User: The target is chorismate lyase from Streptomyces.

Target sequence: MLVCADGSTTVLLDALIGEPVSVQVDHQRRVPAARIRHIGCHILGASPDALVIDRQSSILTSGKDVISVNRVVIAGRDSQKLIPPLEQPLGPYLKTAGFTLTREPIAVSRDIWPLDSAAPECVSKKYIINCGSAGRVYVHEMFNPGFVPLRRDGSSV

Starting nanobody, numbered sequentially along its chain: QVQLVESGGGLVQAGGSLRLSCAASGFTISTYFTHWYRQAPGKEREWVAAIISNGGTTHYADSVKGRFTISRDNAKNTVYLQMNSLKPEDTAVYYCNVGDSWFGDDDDNYWGQGTQVTVSS

Every structure and binding outcome here is a prediction, with nothing measured.

If I52→Q/D100→N/F103→Y/D106→Y goes into the binder, is the complex more or less stable?

Reply: Far less stable, by prediction, so the starting design remains the parent sequence. Binder D100 forms salt bridges with target R29 and R35, which neutral asparagine cannot do. Binder F103 nestles against target V69, N70, R71, H140 and M142, where an added hydroxyl may fit poorly. Binder I52 and D106 touch target D26 and I36, respectively. The mutant has no reliable placement, so the cause is uncertain.

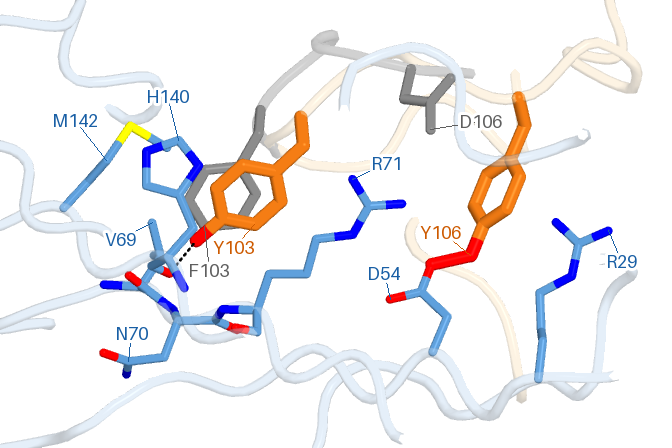
F103→Y and D106→Y with target R29, V69, R71 and M142, showing old side chains in gray, new ones in orange and target residues in blue. Each close-up shows one of several predicted models, with close polar atoms joined by dashes; a bond that most other predictions lack is treated as absent in the text.

User: Is the S101→D/D105→H mutant a stronger or weaker binder than the parent sequence?

Reply: Much weaker, as modelled. In the binder's CDR3 loop, D105 pairs with the charge of target R71 and hydrogen-bonds to target H140, while S101 only grazes target Q56 and R71. No dependable complex emerges, but histidine presumably forfeits the salt bridge, and an acid at 101 apparently cannot compensate.

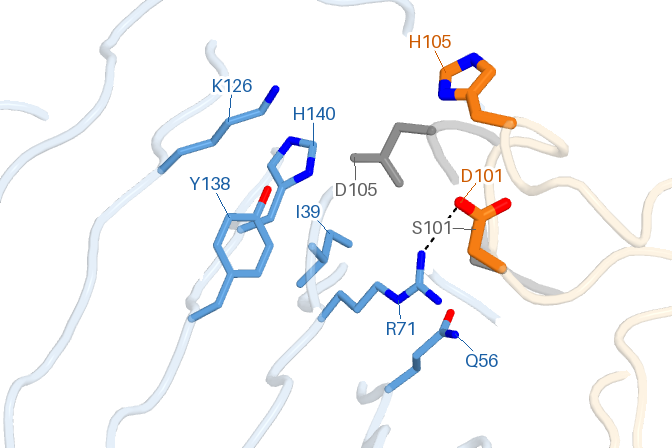
S101→D and D105→H with target Q56, R71 and H140.

User: Could D100→I/D106→S give the binder a tighter hold?

Reply: No, a far looser hold is predicted, with no settled binding position. Both swaps strip negative charge from CDR3. Isoleucine puts a hydrocarbon where binder D100 meets target R29 and R35, plausibly a greater cost than disturbing binder D106's contact with target I36.

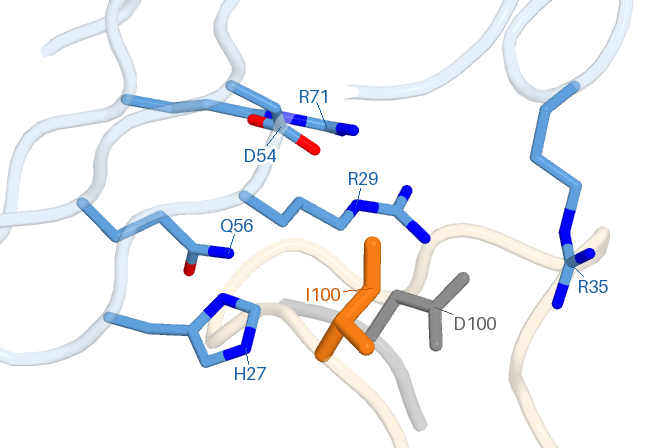
D100→I with target R29, R35 and Q56.

User: How does binding shift if the binder takes on T31→N/F33→T/W102→L/D108→Y?

Reply: It is expected to weaken sharply. In the parent sequence, T31 skims target H27, F33 rests against target H27 and Q56, and D108 pairs with target R35. Binder W102 hydrogen-bonds to target D26 and covers target V69 and L115. The mutant shrinks two aromatic side chains and removes an acid, but it cannot be placed reliably, and no one swap can be blamed.

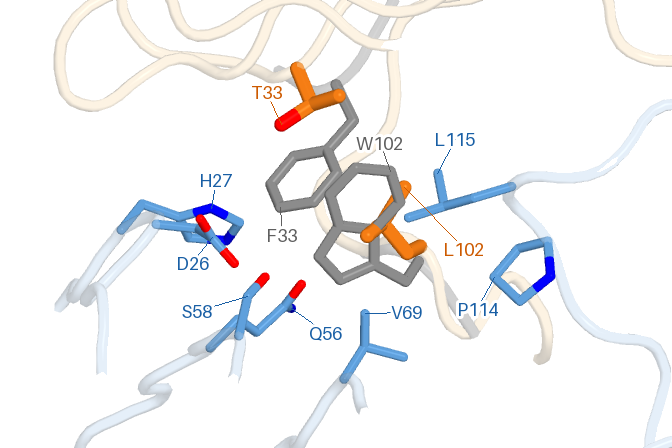
W102→L and F33→T with target D26, H27, Q56 and L115.

User: Is S101→E/W102→K a poorer binder than the parent sequence?

Reply: Yes, far poorer in the prediction. Lysine brings a charge to where binder W102 meets the hydrophobic target residues V69 and L115. Glutamate may also crowd the spot that small S101 occupies near target Q56 and R71. Both are inferences, since the mutant's contacts are unresolved.

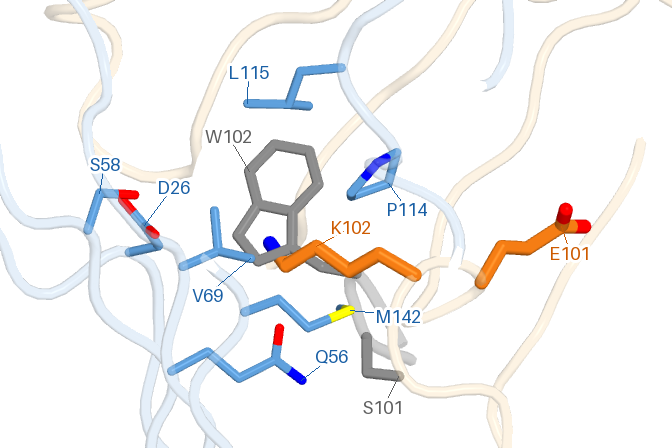
W102→K and S101→E with target D26, Q56, V69 and L115.

User: With D100→P/W102→F in the binder, is the complex more or less stable?

Reply: Much less stable, as computed, and without a clear bound arrangement. Binder residues 100 and 102 both hydrogen-bond to target Q56 through their backbones. Proline could distort that stretch, besides removing the charge facing target R29 and R35. Phenylalanine lacks the ring NH that tryptophan offers target D26.

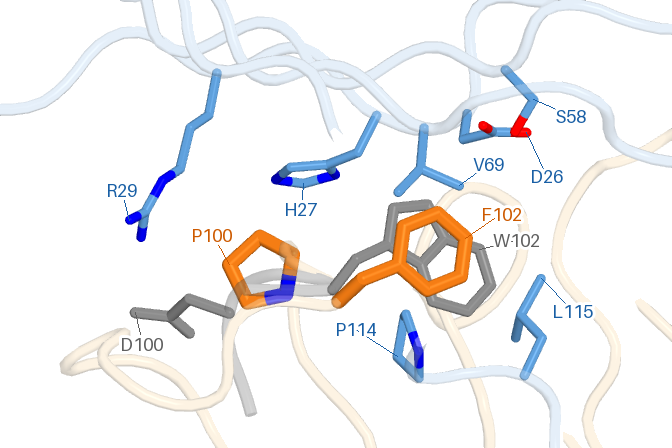
W102→F and D100→P with target D26, R29, V69 and L115.

User: Does F33→W/S53→D/S101→G/D105→N make a stronger or weaker binder?

Reply: A far weaker one is predicted. Binder S53 hydrogen-bonds to the backbone of target D26, so aspartate there could set acid against acid. Asparagine at 105 gives up the charge facing target R71, tryptophan may crowd target H27 and Q56, and glycine may loosen CDR3. There is no trustworthy structure to separate these possibilities.

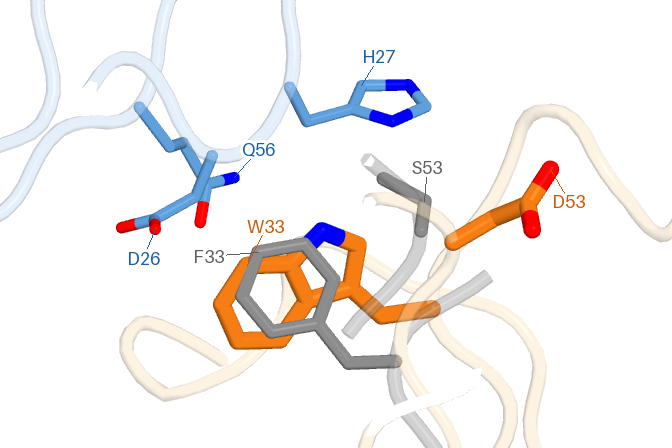
F33→W and S53→D with target D26, H27 and Q56.

User: Could D106→Y/D107→Y tighten the hold on the target?

Reply: No, the modelled hold stays similar, and the parent sequence is kept. Binder position 106 loses its contact with target I36, while 107, previously without a steady partner, now lies against target V31 and R35.

Elsewhere, binder T57 gains a hydrogen bond to target Q24, W102 reaches target P114, and D108 adds a salt bridge to target R29. Binder Y32 and D100 both lose their bonds to target R35. The gains and losses seem to cancel, and neither replaced aspartate appears essential.

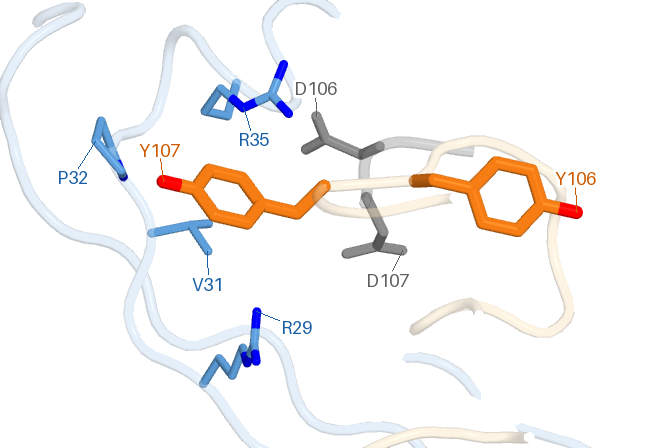
D107→Y and D106→Y with target V31 and R35, the old binder overlaid on the new pose.

User: What happens to binding with I52→Y/F103→L/D105→G/D108→N?

Reply: It likely weakens, according to the prediction. The binder gives up the acids that pair with target R71 and R35, trades the ring beside target V69 and M142 for leucine, and adds bulk next to target D26. Lost charge pairing is a reasonable suspect, though the mutant's position on the target is unclear.

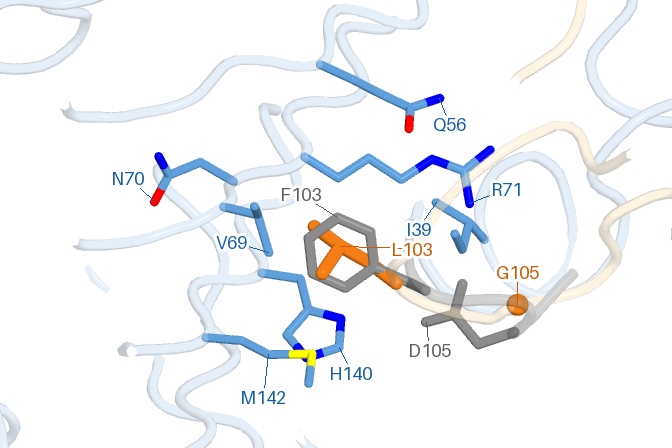
F103→L and D105→G with target V69, R71, H140 and M142.

User: Does N54→L/D100→E/S101→I/D105→T bind more poorly than the parent sequence?

Reply: Yes, computed binding is much poorer, with no convincing fit. Binder N54 hydrogen-bonds to the backbone of target V25, which a leucine side chain cannot do, and threonine cannot replace D105's salt bridge to target R71. Glutamate keeps the charge at 100, but its extra length, next to a bulky isoleucine, may strain the loop.

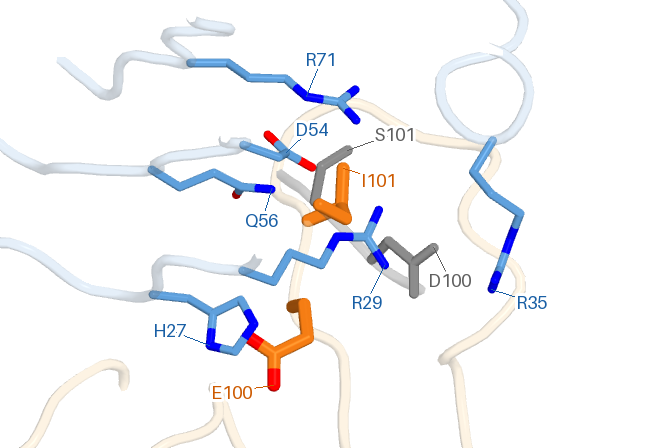
D100→E and S101→I with target R29, R35, Q56 and R71.

User: Does Y32→E/S53→D/D100→E/D105→Y leave the complex more or less stable?

Reply: Far less stable, the prediction suggests. The swaps alter binder Y32 and D100, both bonded to target R35, along with S53 at target D26 and D105 at target R71. The new contacts are unknown, but extra negative charge alone evidently does not satisfy this arginine-rich site. Its placement probably matters.

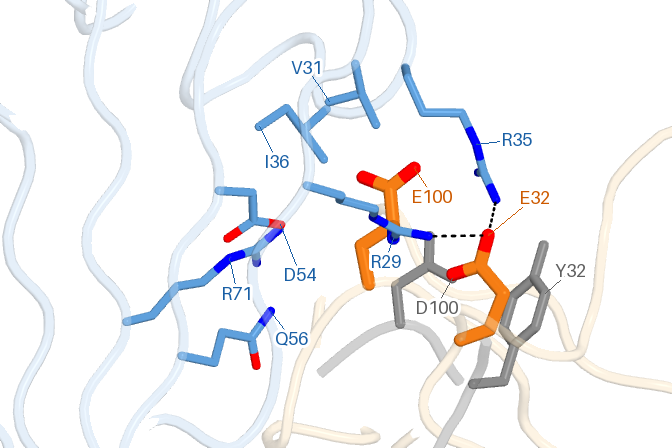
D100→E and Y32→E with target R29, R35 and Q56.

User: Is N54→L/H59→L/S101→Q/D105→Y stronger or weaker than the parent sequence?

Reply: Much weaker, as predicted, and its binding position is undefined. Binder N54 and D105 again lose the groups that bond to target V25 and R71. Leucine at 59 could suit H59's hydrophobic neighbour, target L115, but any benefit is hidden, as is the effect of enlarging S101.

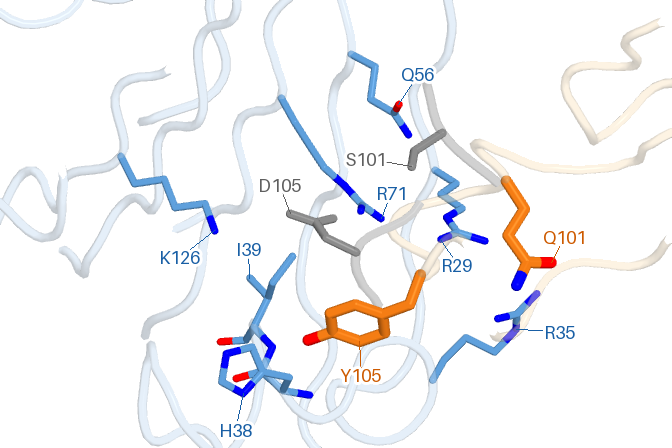
D105→Y and S101→Q with target I39, Q56 and R71, the mutant overlaid on the earlier design's pose.

User: Could I52→L/T57→D/S101→T/D107→S give a firmer grip?

Reply: No, the expected grip is far looser. Binder I52 touches target D26, T57 and S101 make only glancing contact, and D107 has no consistent partner. Those contacts do not explain so large a drop, and the mutant yields no reliable complex to inspect.

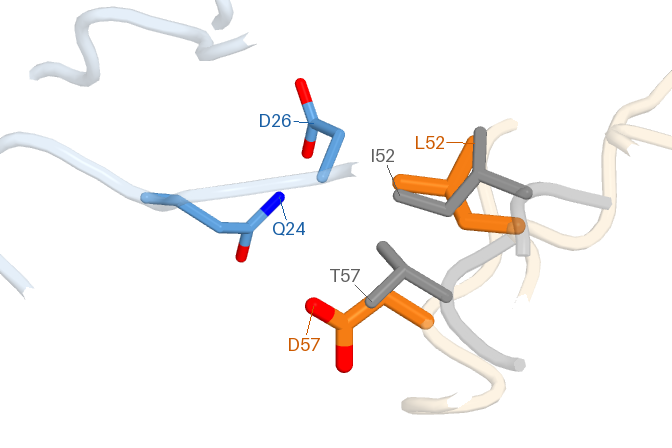
I52→L and T57→D with target Q24 and D26.

User: How does binding shift with T31→D/I52→L?

Reply: It is predicted to strengthen, and this mutant becomes the parent sequence. Binder D31, in CDR1, brushes target H27 just as threonine does, and L52, in CDR2, keeps the contact with target D26. The contacts therefore offer no clear reason. Leucine's different branching may fit better, or the acid may complement the site's positive charge. Since I52→L also appears in the previous mutant, its companion swaps seem to matter greatly.

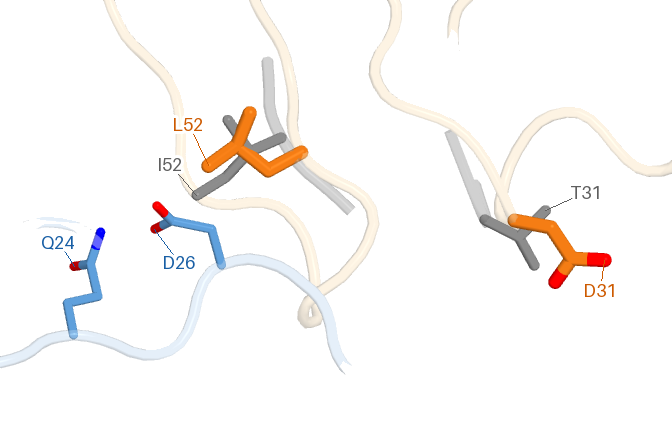
I52→L and T31→D with target Q24 and D26.

User: Is F33→N/D100→E/S101→Y/F103→I a poorer binder than this new parent sequence?

Reply: Yes, far poorer as modelled, with no credible placement. It removes the ring of binder F33 from target D26, H27 and Q56, and that of F103 from the patch around target V69 and M142. Binder S101, which hydrogen-bonds to target R71 in this parent sequence, becomes much larger, and the acid at 100 lengthens. Any of these could spoil the fit.

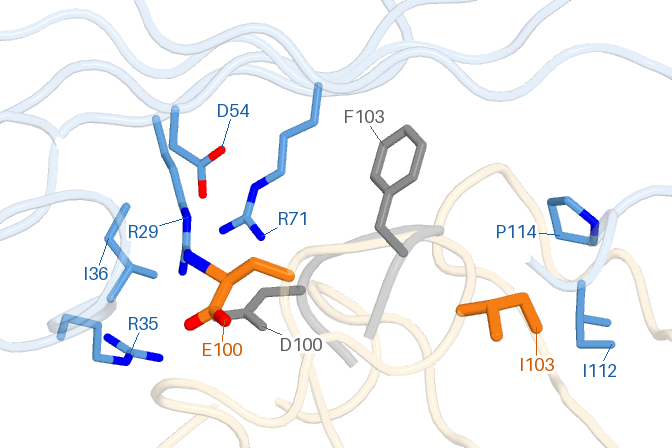
F103→I and D100→E with target R29, R35 and R71.

User: If I29→V/W102→L/D107→E/D108→E goes in, is the complex more or less stable?

Reply: More stable, by prediction, so all four swaps join the parent sequence. Binder E108 forms salt bridges with both target R29 and R35, where aspartate reaches only R35. Binder E107 settles against target I36, whereas D107 merely skirts target R37. Glutamate's longer reach may help at both positions.

Binder L102 gives up tryptophan's contacts with target V69, P114 and L115 but keeps the backbone hydrogen bond to target Q56, which binder F103 now also touches. Binder position 29 has no steady target contact before or after. No swap earns sole credit, but tryptophan at 102 is dispensable in this setting.

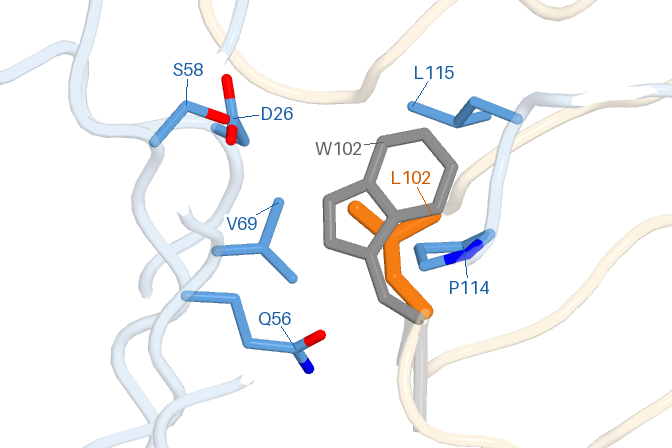
W102→L with target Q56, V69, P114 and L115.

User: Is the F33→Y/F103→L mutant stronger or weaker?

Reply: Far weaker in the prediction, so it is not carried forward. Binder Y33 gains a hydrogen bond to target Q56 but leaves target D26, and L103 keeps most of phenylalanine's neighbours but loses target Q56. Binder S101 switches its hydrogen bond from target R71 to Q56, L102 loses its backbone bond to target Q56, and E107 leaves target I36. Despite gains such as a bond from binder N54 to target V25, the rearrangement around Q56 seems to unsettle CDR3.

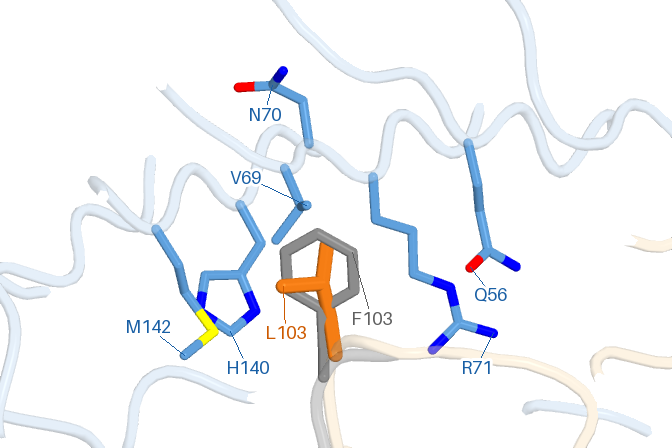
F103→L with target Q56, V69, R71, H140 and M142.

User: Could D31→T/E107→D give the binder a tighter hold?

Reply: No, a much looser hold is computed, and the parent sequence stands. Both swaps restore starting residues. Binder T31 only skims target H27 and R29, and the shorter D107 hardly reaches target I36. Binder Y32 and D100 regain bonds to target R35, but T57 loses its packing against target Q24 and L102 its backbone bond to target Q56. At least one of D31 and E107 appears to matter here, perhaps by influencing how the loops sit.

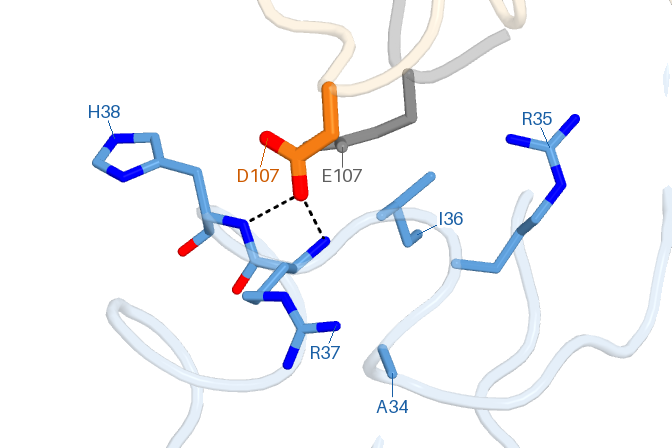
E107→D with target R35, I36 and R37.

User: Which design comes out best, and what does this target want from a binder?

Reply: The best carries I29→V/T31→D/I52→L/W102→L/D107→E/D108→E. Its predicted binding is far better than the starting design's, with moderate confidence in the interface.

Final sequence: QVQLVESGGGLVQAGGSLRLSCAASGFTVSDYFTHWYRQAPGKEREWVAAILSNGGTTHYADSVKGRFTISRDNAKNTVYLQMNSLKPEDTAVYYCNVGDSLFGDDEENYWGQGTQVTVSS

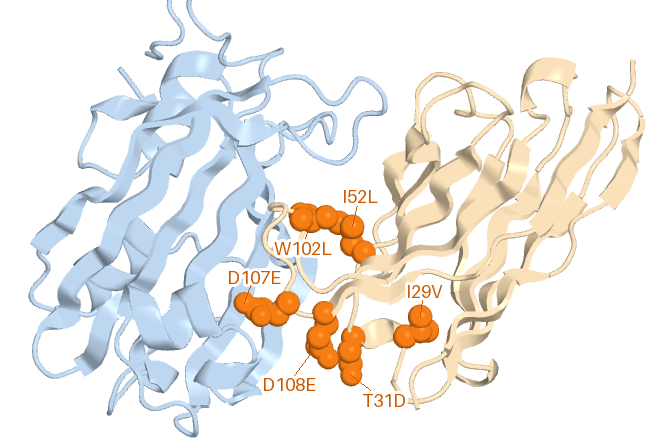
The whole final complex, with the target pale blue, the binder pale orange and side chains that differ from the start as orange spheres.

The predictions favor well-placed CDR3 acids facing the target's arginines: D100 at target R29, D105 at target R71, and E108 at target R29 and R35. They also favor keeping binder D31 and E107 together, the latter against target I36. Phenylalanine is preferred at binder 33, over target D26, H27 and Q56, and at 103, against the patch around target V69 and M142. Binder 102 accepts leucine or tryptophan, and its backbone bond to target Q56 looks worth preserving.

In CDR2, the favored design has L52 beside target D26, with small polar S53, N54 and T57 hydrogen-bonding along the target strand from Q24 to H27. Binder W47 and H59 cover target L115.

The predictions disfavor mutants that replace binder D100, even with glutamate, remove the charge at 105, change the small S101, put acids at 53 or 57, or exchange either phenylalanine. Because every swap comes with others, these preferences are firmer for the combinations than for any single position.